The binder covers a patch of bacterial lactoylglutathione lyase made of β-strands and the loops beside them, where aliphatic side chains lie among threonines and charged groups.

Target sequence: MFKSGFTVWYNVSNMERTIQFYTEQLGFVLDFQDKDNGMACVQTNTKDCFIGFSEAVEVISTKASVVFEVEDIEAAVKALSQKGIEFTSEITTIPGLVKLTTFKDPDGHNLELSQTLMGI

The starting design is a helical minibinder of 84 residues: GKKMTREELIERLRKKYPPELTEFLERVLEAINPDEIITEELVSSEEFLEKIKNFLKENFPGLPDSSYEREAERAQQILRAALQ

A model of the two together, with the target as the first chain:
């Protein structure tokens, strides 16, 4: 029924700022930009998984988060902080289960880093 | 369904998982179920899941609600598997 892959789609207030954040700070690759329709999409590090954006006058963020799994959350936080990302919390460790931290994109959309500890 | 003492469940967890995870799950069980007997029906319930979620919010504050829900479901799944 469904082809492989997934796209999360967000409204954003400033497309150039959004593209810069997801490409330069997060390291994803611009997949397309359609300036006539105010749309863009980045390819994540996962095949067939994308984050898409539509430019809108008013942006309302949701409580849903995109979660990026990392091998070393302390190293990832350090690297991303050096690129200007401000994390909303210290790294939270739930013993033996997971390490988590959160940040936001420029429009306040929720993003997370996760390091799974179970099964390592 | 299956049932056992809390001590028996913890011993099963110790045989299967590292001490950090086992100690964490022991604290979860102590905090949310005062009874000595653990049943599969109890551990699988929505009420039990909500209690785990609240324990996580109280002990590891500062995360979004979706994070607590996801991690509570994972902890519940681990406990359910150990009862098998």
């Amino acid at each position: 029924m469904f082809k492989s892959g997934f796209t999360v789609w967000y409204n954003v207030s400033n497309m150039e700022r959004t593209i810069q954040f997801y490409t330069e700070q997060l390291g994803f690759v611009l997949d397309f930009q359609d300036k006539d329709n105010g749309m863009a999409c980045v390819q994540t590090n996962t095949k067939d998984c994308f984050i898409g954006f539509s430019e809108a006058v008013e942006v309302i963020s949701t409580k849903a988060s995109v979660v990026f799994e990392v091998e070393d959350i302390e190293a990832a936080v350090k690297a991303l902080s050096q690129k200007g990302i401000e994390f909303t919390s210290e790294i939270t460790t739930i013993p033996g289960l997971v390490k988590l931290t959160t940040f936001k994109d420029p429009d306040g959309h929720n993003l997370e880093l996760s390091q799974t500890l179970m099964g390592i | 369904g299956k049932k056992m003492t809390r001590e028996e469940l913890i011993e099963r967890l110790r045989k299967k998982y590292p001490p950090e995870l086992t100690e964490f799950l022991e604290r979860v069980l102590e905090a949310i179920n005062p009874d000595e007997i653990i049943t599969e029906e109890l551990v699988s319930s929505e009420e039990f899941l909500e209690k785990i979620k609240n324990f996580l919010k109280e002990n590891f504050p500062g995360l979004p609600d979706s994070s607590y829900e996801r991690e509570a479901e994972r902890a519940q799944q681990i406990l359910r598997a150990a009862l098998q």

All structures and binding effects described here are computed, and none has been measured. Each step changes the template, the best design so far, and is compared with it. Changed residues always belong to the binder, and the residues they contact belong to the target.

The first step combines F24Y, F60L and L63V. Phe24 rests on the target's Ile94 and Pro95, Phe60 covers Thr92 through Pro95, and Leu63 meets Thr92 and Leu100. The variant is predicted to bind much worse. It has no reliable placement on the target, and no single change can be blamed.

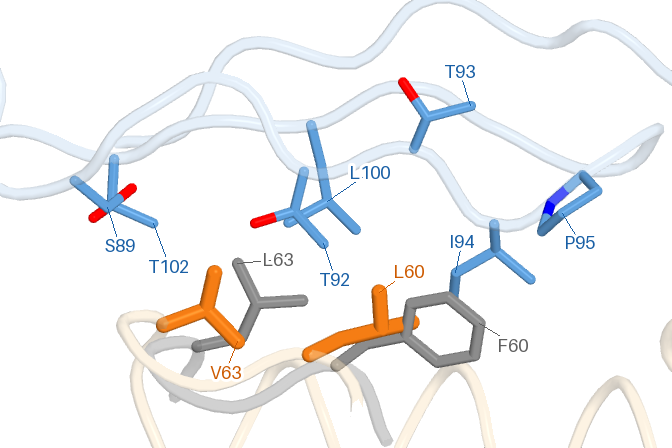
F60L and L63V near the target's Thr92, Ile94 and Leu100, with old side chains gray, new ones orange and target residues blue. Each close-up shows one of several predicted models, with close polar atoms joined by dashes; the text goes by what most predictions agree on, which may be fewer bonds.

F60L, G62P and L63R alter the same Phe60 and Leu63, along with Gly62, which grazes Ser89. Predicted binding is far worse, and the complex cannot be modelled with confidence. Proline may restrict the loop, or arginine may bring charge into a nonpolar contact.

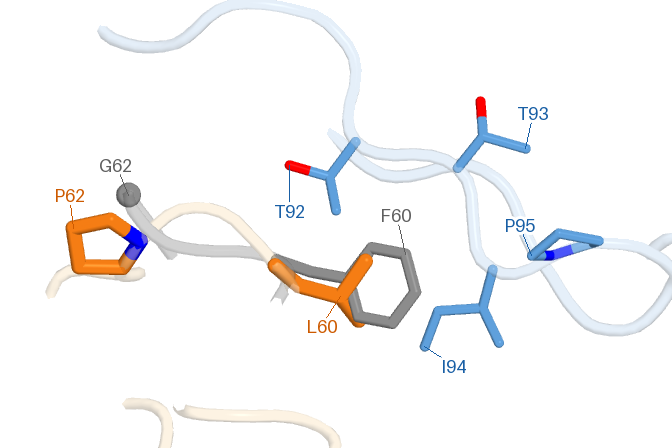
F60L and G62P beside the target's Thr92 through Pro95.

L21Q replaces a helix 2 leucine lying against Gly96 and Leu97. This design is predicted to bind worse. Glutamine keeps Gly96, reaches Met118 and hydrogen-bonds to the backbone of Leu117, but leaves Leu97. The new polar bond apparently does not repay the lost hydrophobic contact.

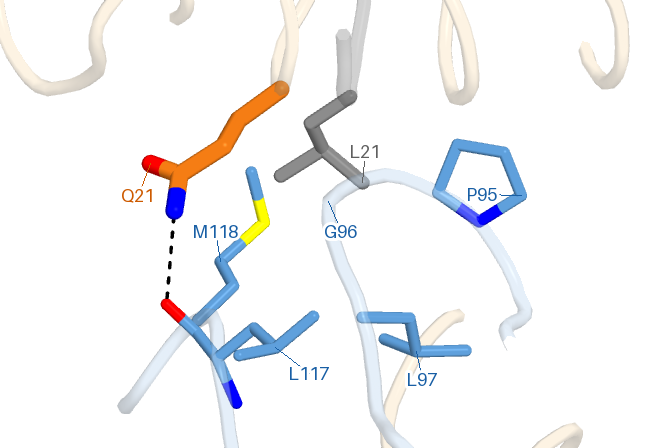
L21Q with the target's Gly96, Leu97, Leu117 and Met118.

In helix 5, R70G removes an arginine that forms a salt bridge with Glu112. The prediction is for worse binding. Glycine makes no lasting contact, and losing the charge pair probably outweighs a new hydrogen bond from the binder's Arg74 to the target's Leu97 backbone.

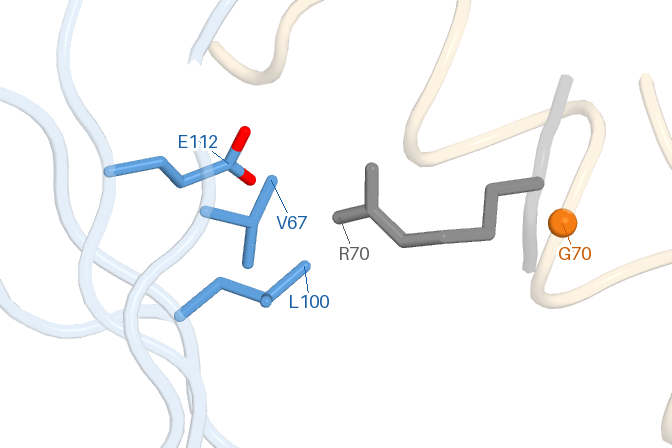
R70G near the target's Val67, Leu100 and Glu112.

F24Y alone adds a hydroxyl to the ring that sits on Ile94 and Pro95. It is predicted to bind worse. Tyrosine keeps both partners, but the binder's Leu56 loses Ile94 and its Glu71 loses Val98, suggesting that the hydroxyl disturbs neighboring packing.

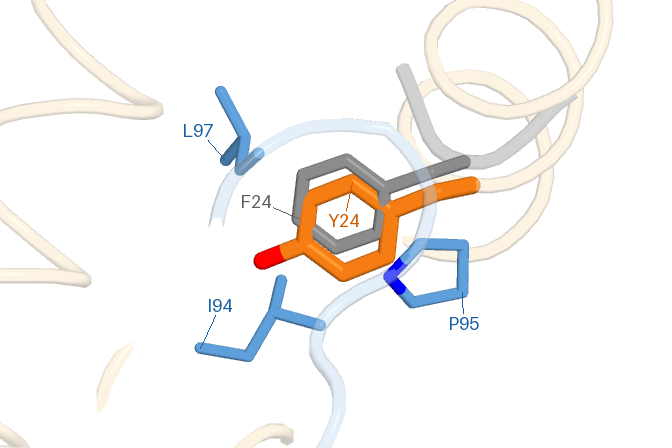
F24Y with the target's Ile94, Pro95 and Leu97.

The next step joins F24I, P61T and S66Y. Phe24 lies on Ile94 and Pro95, while Pro61 only brushes Thr92, and Ser66 skims Lys63, Ser65 and Glu112. Binding is predicted to be worse. Ile24 retains the old partners, Thr61 makes a backbone hydrogen bond to Thr92, and Tyr66 meets Ser65 and hydrogen-bonds to Asn110. These gains leave the decline unexplained.

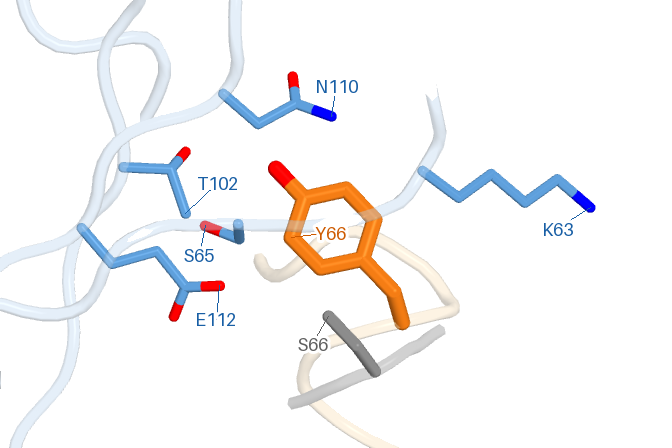
S66Y among the target's Lys63, Ser65, Asn110 and Glu112.

L56R, E71M and R74H come together. Leu56 touches Ile94, Glu71 lies across Ile94, Val98 and Leu100, and Arg74 leans on Leu97. The result is predicted to bind far worse, with no dependable bound arrangement. A charge beside Ile94 is one plausible cause, though it is not tested separately here.

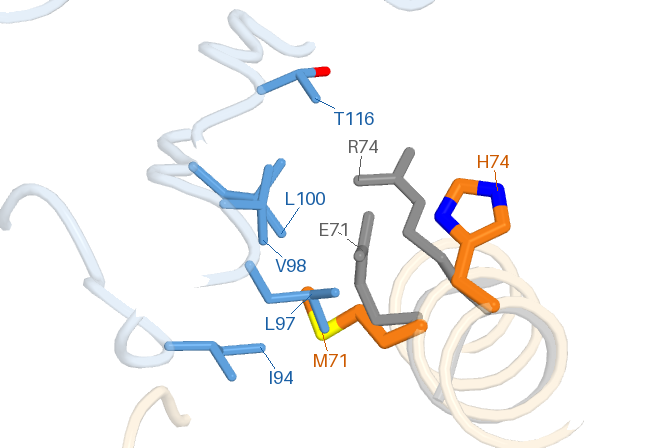
E71M and R74H laid onto the template's pose, near the target's Ile94, Leu97, Val98 and Leu100.

P64F replaces a loop proline that contacts Thr102. The variant is predicted to bind better and becomes the template. Phenylalanine keeps Thr102 and extends over Lys104, Asn110 and Glu112. Polar residues also have carbon-rich stems, and the broad ring probably gains by covering them.

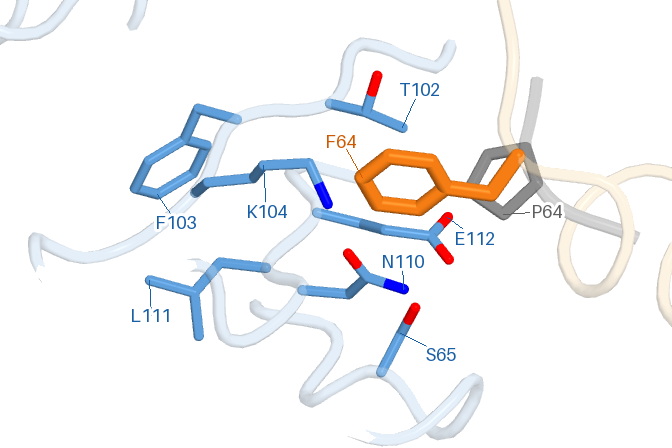
P64F with the target's Thr102, Lys104, Asn110 and Glu112.

Y17L, F64H and R70V alter that ring, the arginine paired with Glu112, and Tyr17, which lightly touches Met118. Modelled binding is much worse. His64 hydrogen-bonds to Ser65 and retains Asn110 and Glu112, but gives up Thr102 and Lys104. Neither Leu17 nor Val70 holds a contact. Reduced cover and the missing salt bridge may both contribute.

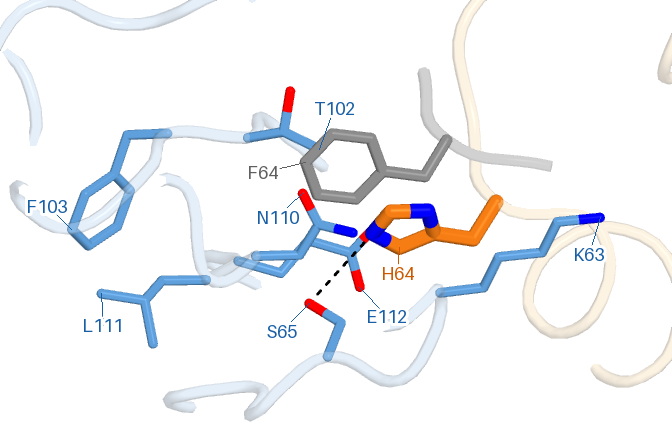
F64H near the target's Ser65, Thr102, Asn110 and Glu112.

R70F puts an aromatic ring in place of Glu112's salt-bridge partner. This variant is predicted to bind worse, and the ring finds no stable contact. Since both glycine and phenylalanine fall short, the position seems to depend on arginine's charge and reach more than on bulk.

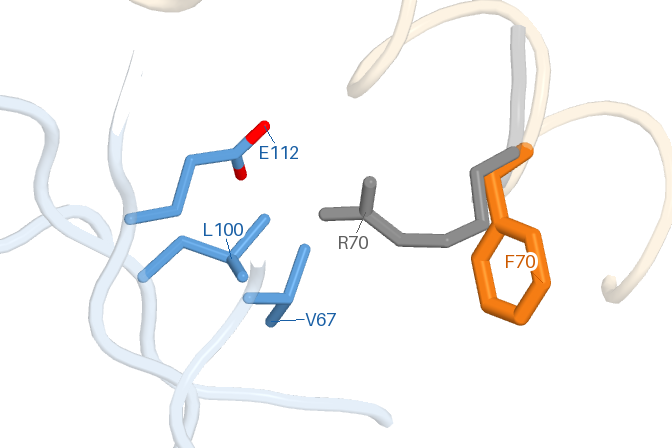
R70F near the target's Val67, Leu100 and Glu112.

L63F, F64L and E71D affect Leu63 on Thr92 and Leu100, Phe64 on the patch around Thr102, and Glu71 on Ile94, Val98 and Leu100. Far worse binding is predicted. Phe63 adds Thr102, but Leu64 shifts to Lys63 and Ser65, and the shorter Asp71 scarcely reaches the target. Either retreat could account for the loss.

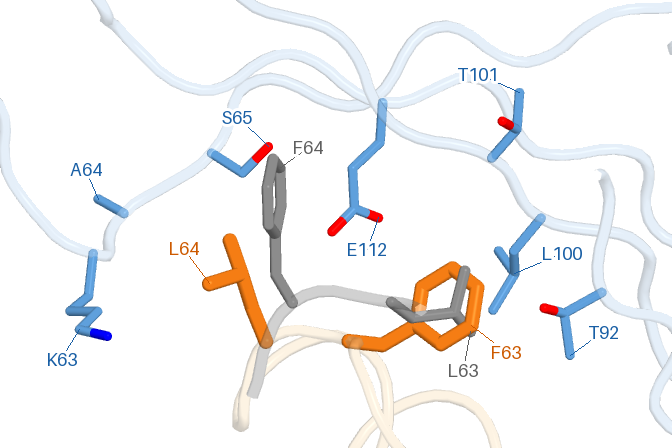
F64L and L63F with the target's Lys63, Ser65, Thr92 and Leu100.

E71G strips away the side chain spanning Ile94, Val98 and Leu100. The design is predicted to bind much worse. Glycine keeps none of those contacts. Glutamate's methylene groups likely serve as packing surface here, and glycine may also weaken the helix.

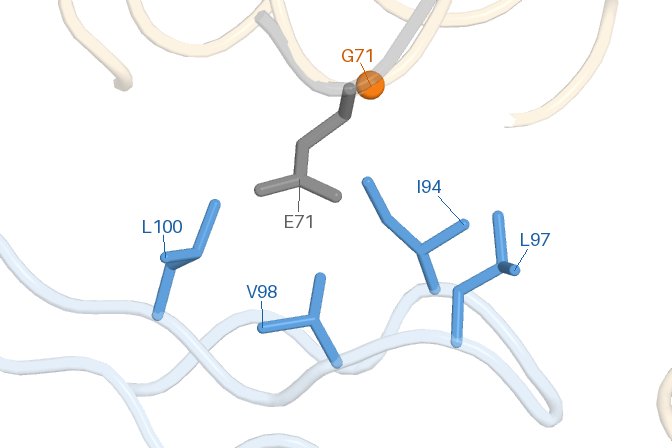
E71G opposite the target's Ile94, Leu97, Val98 and Leu100.

The following step makes L21R, F64S and I78K. In this template Leu21 touches Gly96, Leu97 and Met118, Phe64 covers the Thr102 patch, and Ile78 meets Met118. Predicted binding becomes far worse, and the binder's position is uncertain. Replacing so much hydrophobic surface with polar groups is a likely reason.

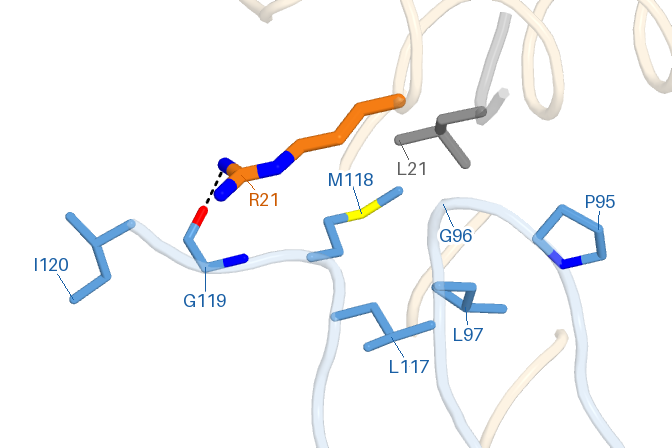
L21R near the target's Gly96, Leu97 and Met118.

F60L by itself exchanges the ring over Thr92 through Pro95 for a branched side chain. It is predicted to bind about as well, and the template stays. Leucine keeps only Thr92, but the binder's Leu63 picks up Thr101 and its Phe64 picks up Phe103, perhaps compensating. This suggests that F60L alone did not cause the large losses in the first two steps.

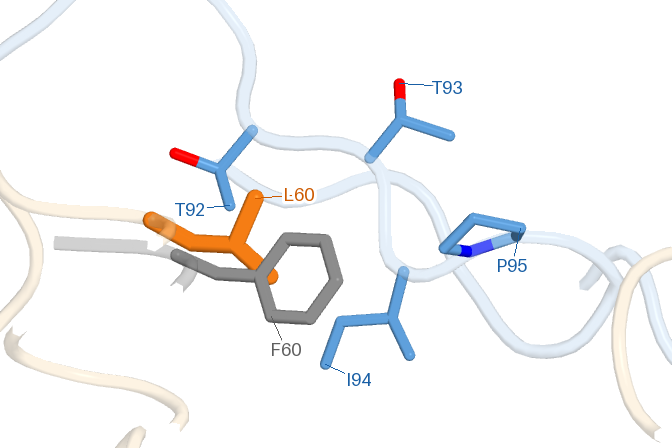
F60L beside the target's Thr92 through Pro95.

F60W, F64E and S66T change the rings over Thr92 through Pro95 and the Thr102 patch, plus the serine skimming Lys63, Ser65 and Glu112. The combination is predicted to bind worse. Trp60 keeps most of the packing and hydrogen-bonds to the Thr93 backbone, Thr66 meets Lys63, and Glu64 retains only Thr102. Lost cover at position 64, and an acid near the target's Glu112, are possible causes.

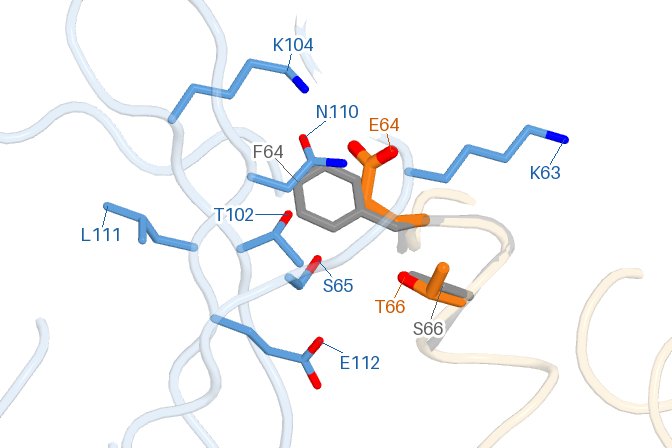
F64E and S66T with the target's Lys63, Thr102, Lys104 and Glu112.

G62R, S67T and R74E involve Gly62, whose backbone now hydrogen-bonds to Ser89, Ser67, which hydrogen-bonds to Glu112, and Arg74 on Leu97. Predicted binding is essentially unchanged, so the template is kept. Thr67 preserves its bond and adds packing on Glu112, while Arg62 and Glu74 make only glancing contacts. Gains and losses may cancel.

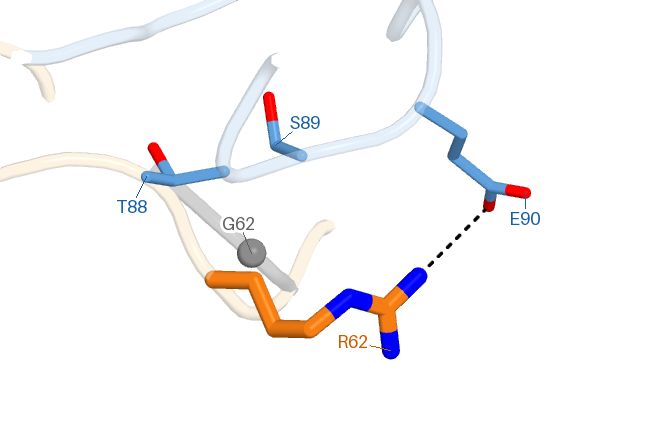
G62R near the target's Thr88, Ser89 and Glu90.

G1S and K2N, at terminal residues with no persistent target contact, accompany F60Y at the ring over Thr92 through Pro95. This design is predicted to bind better and becomes the template. Tyr60 keeps the same partners, the binder's Pro61 gains a backbone hydrogen bond to Thr92, and the terminus still stays clear. Tyrosine may settle the loop, but its share of the gain is not isolated.

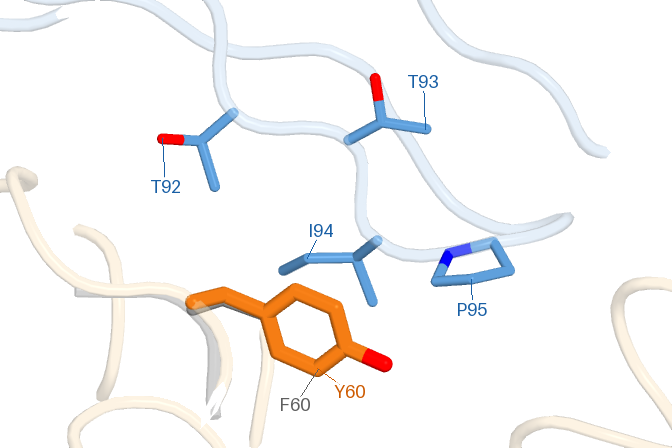
F60Y beside the target's Thr92 through Pro95.

L56K replaces the helix 4 leucine against Ile94. The variant is predicted to bind far worse. Lysine still touches Ile94, but the binder's Tyr60 loses Ile94 and Pro95, and its Leu21 loses Met118. A charge in this hydrophobic cluster probably disrupts it, consistent with the earlier combination containing L56R.

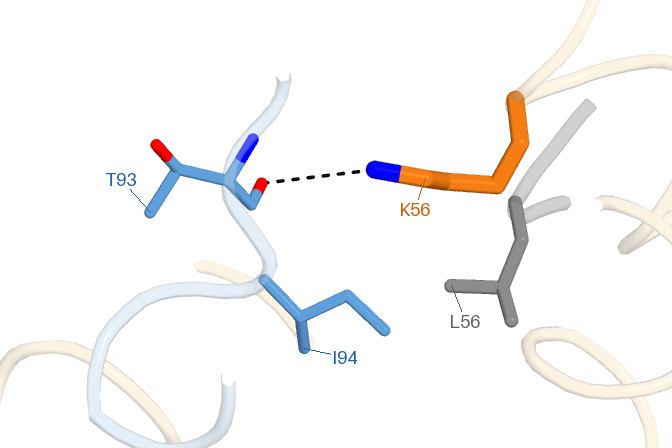
L56K next to the target's Thr93 and Ile94.

The best design overall carries G1S, K2N, F60Y and P64F. It is predicted to bind far better than the start, and its interface is modelled with confidence.

Final sequence: SNKMTREELIERLRKKYPPELTEFLERVLEAINPDEIITEELVSSEEFLEKIKNFLKENYPGLFDSSYEREAERAQQILRAALQ

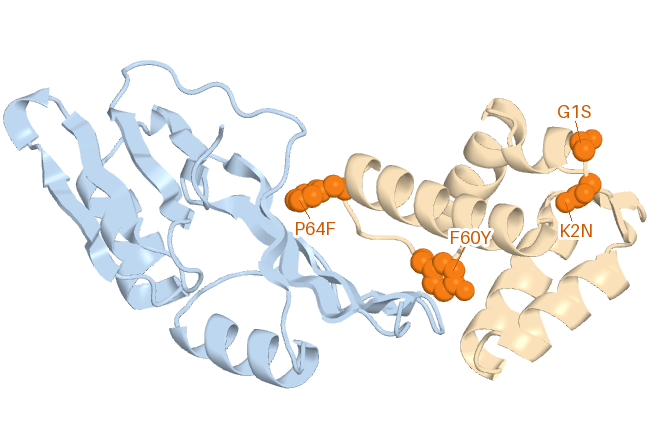
The final complex, with the target pale blue, the binder pale orange and side chains that differ from the start as orange spheres.

The predictions favor a binder that surrounds the target's Ile94 through Leu100 with nonpolar surface: leucine at binder positions 21 and 56, phenylalanine at 24, and a side chain with glutamate's reach at 71. Leu63 and Ile78 extend this packing, though neither is tested alone. Position 60 accepts leucine or phenylalanine and carries tyrosine in the best design. At 64, phenylalanine is favored for covering the target's Thr102, Lys104, Asn110 and Glu112. That same Glu112 is best met by the binder's Arg70, with a hydroxyl at 67 alongside.

The predictions disfavor charge at 56, glutamine at 21, an added hydroxyl at 24, glycine at 71 and loss of the salt bridge at 70. They also caution against trading hydrophobic contact for a new hydrogen bond.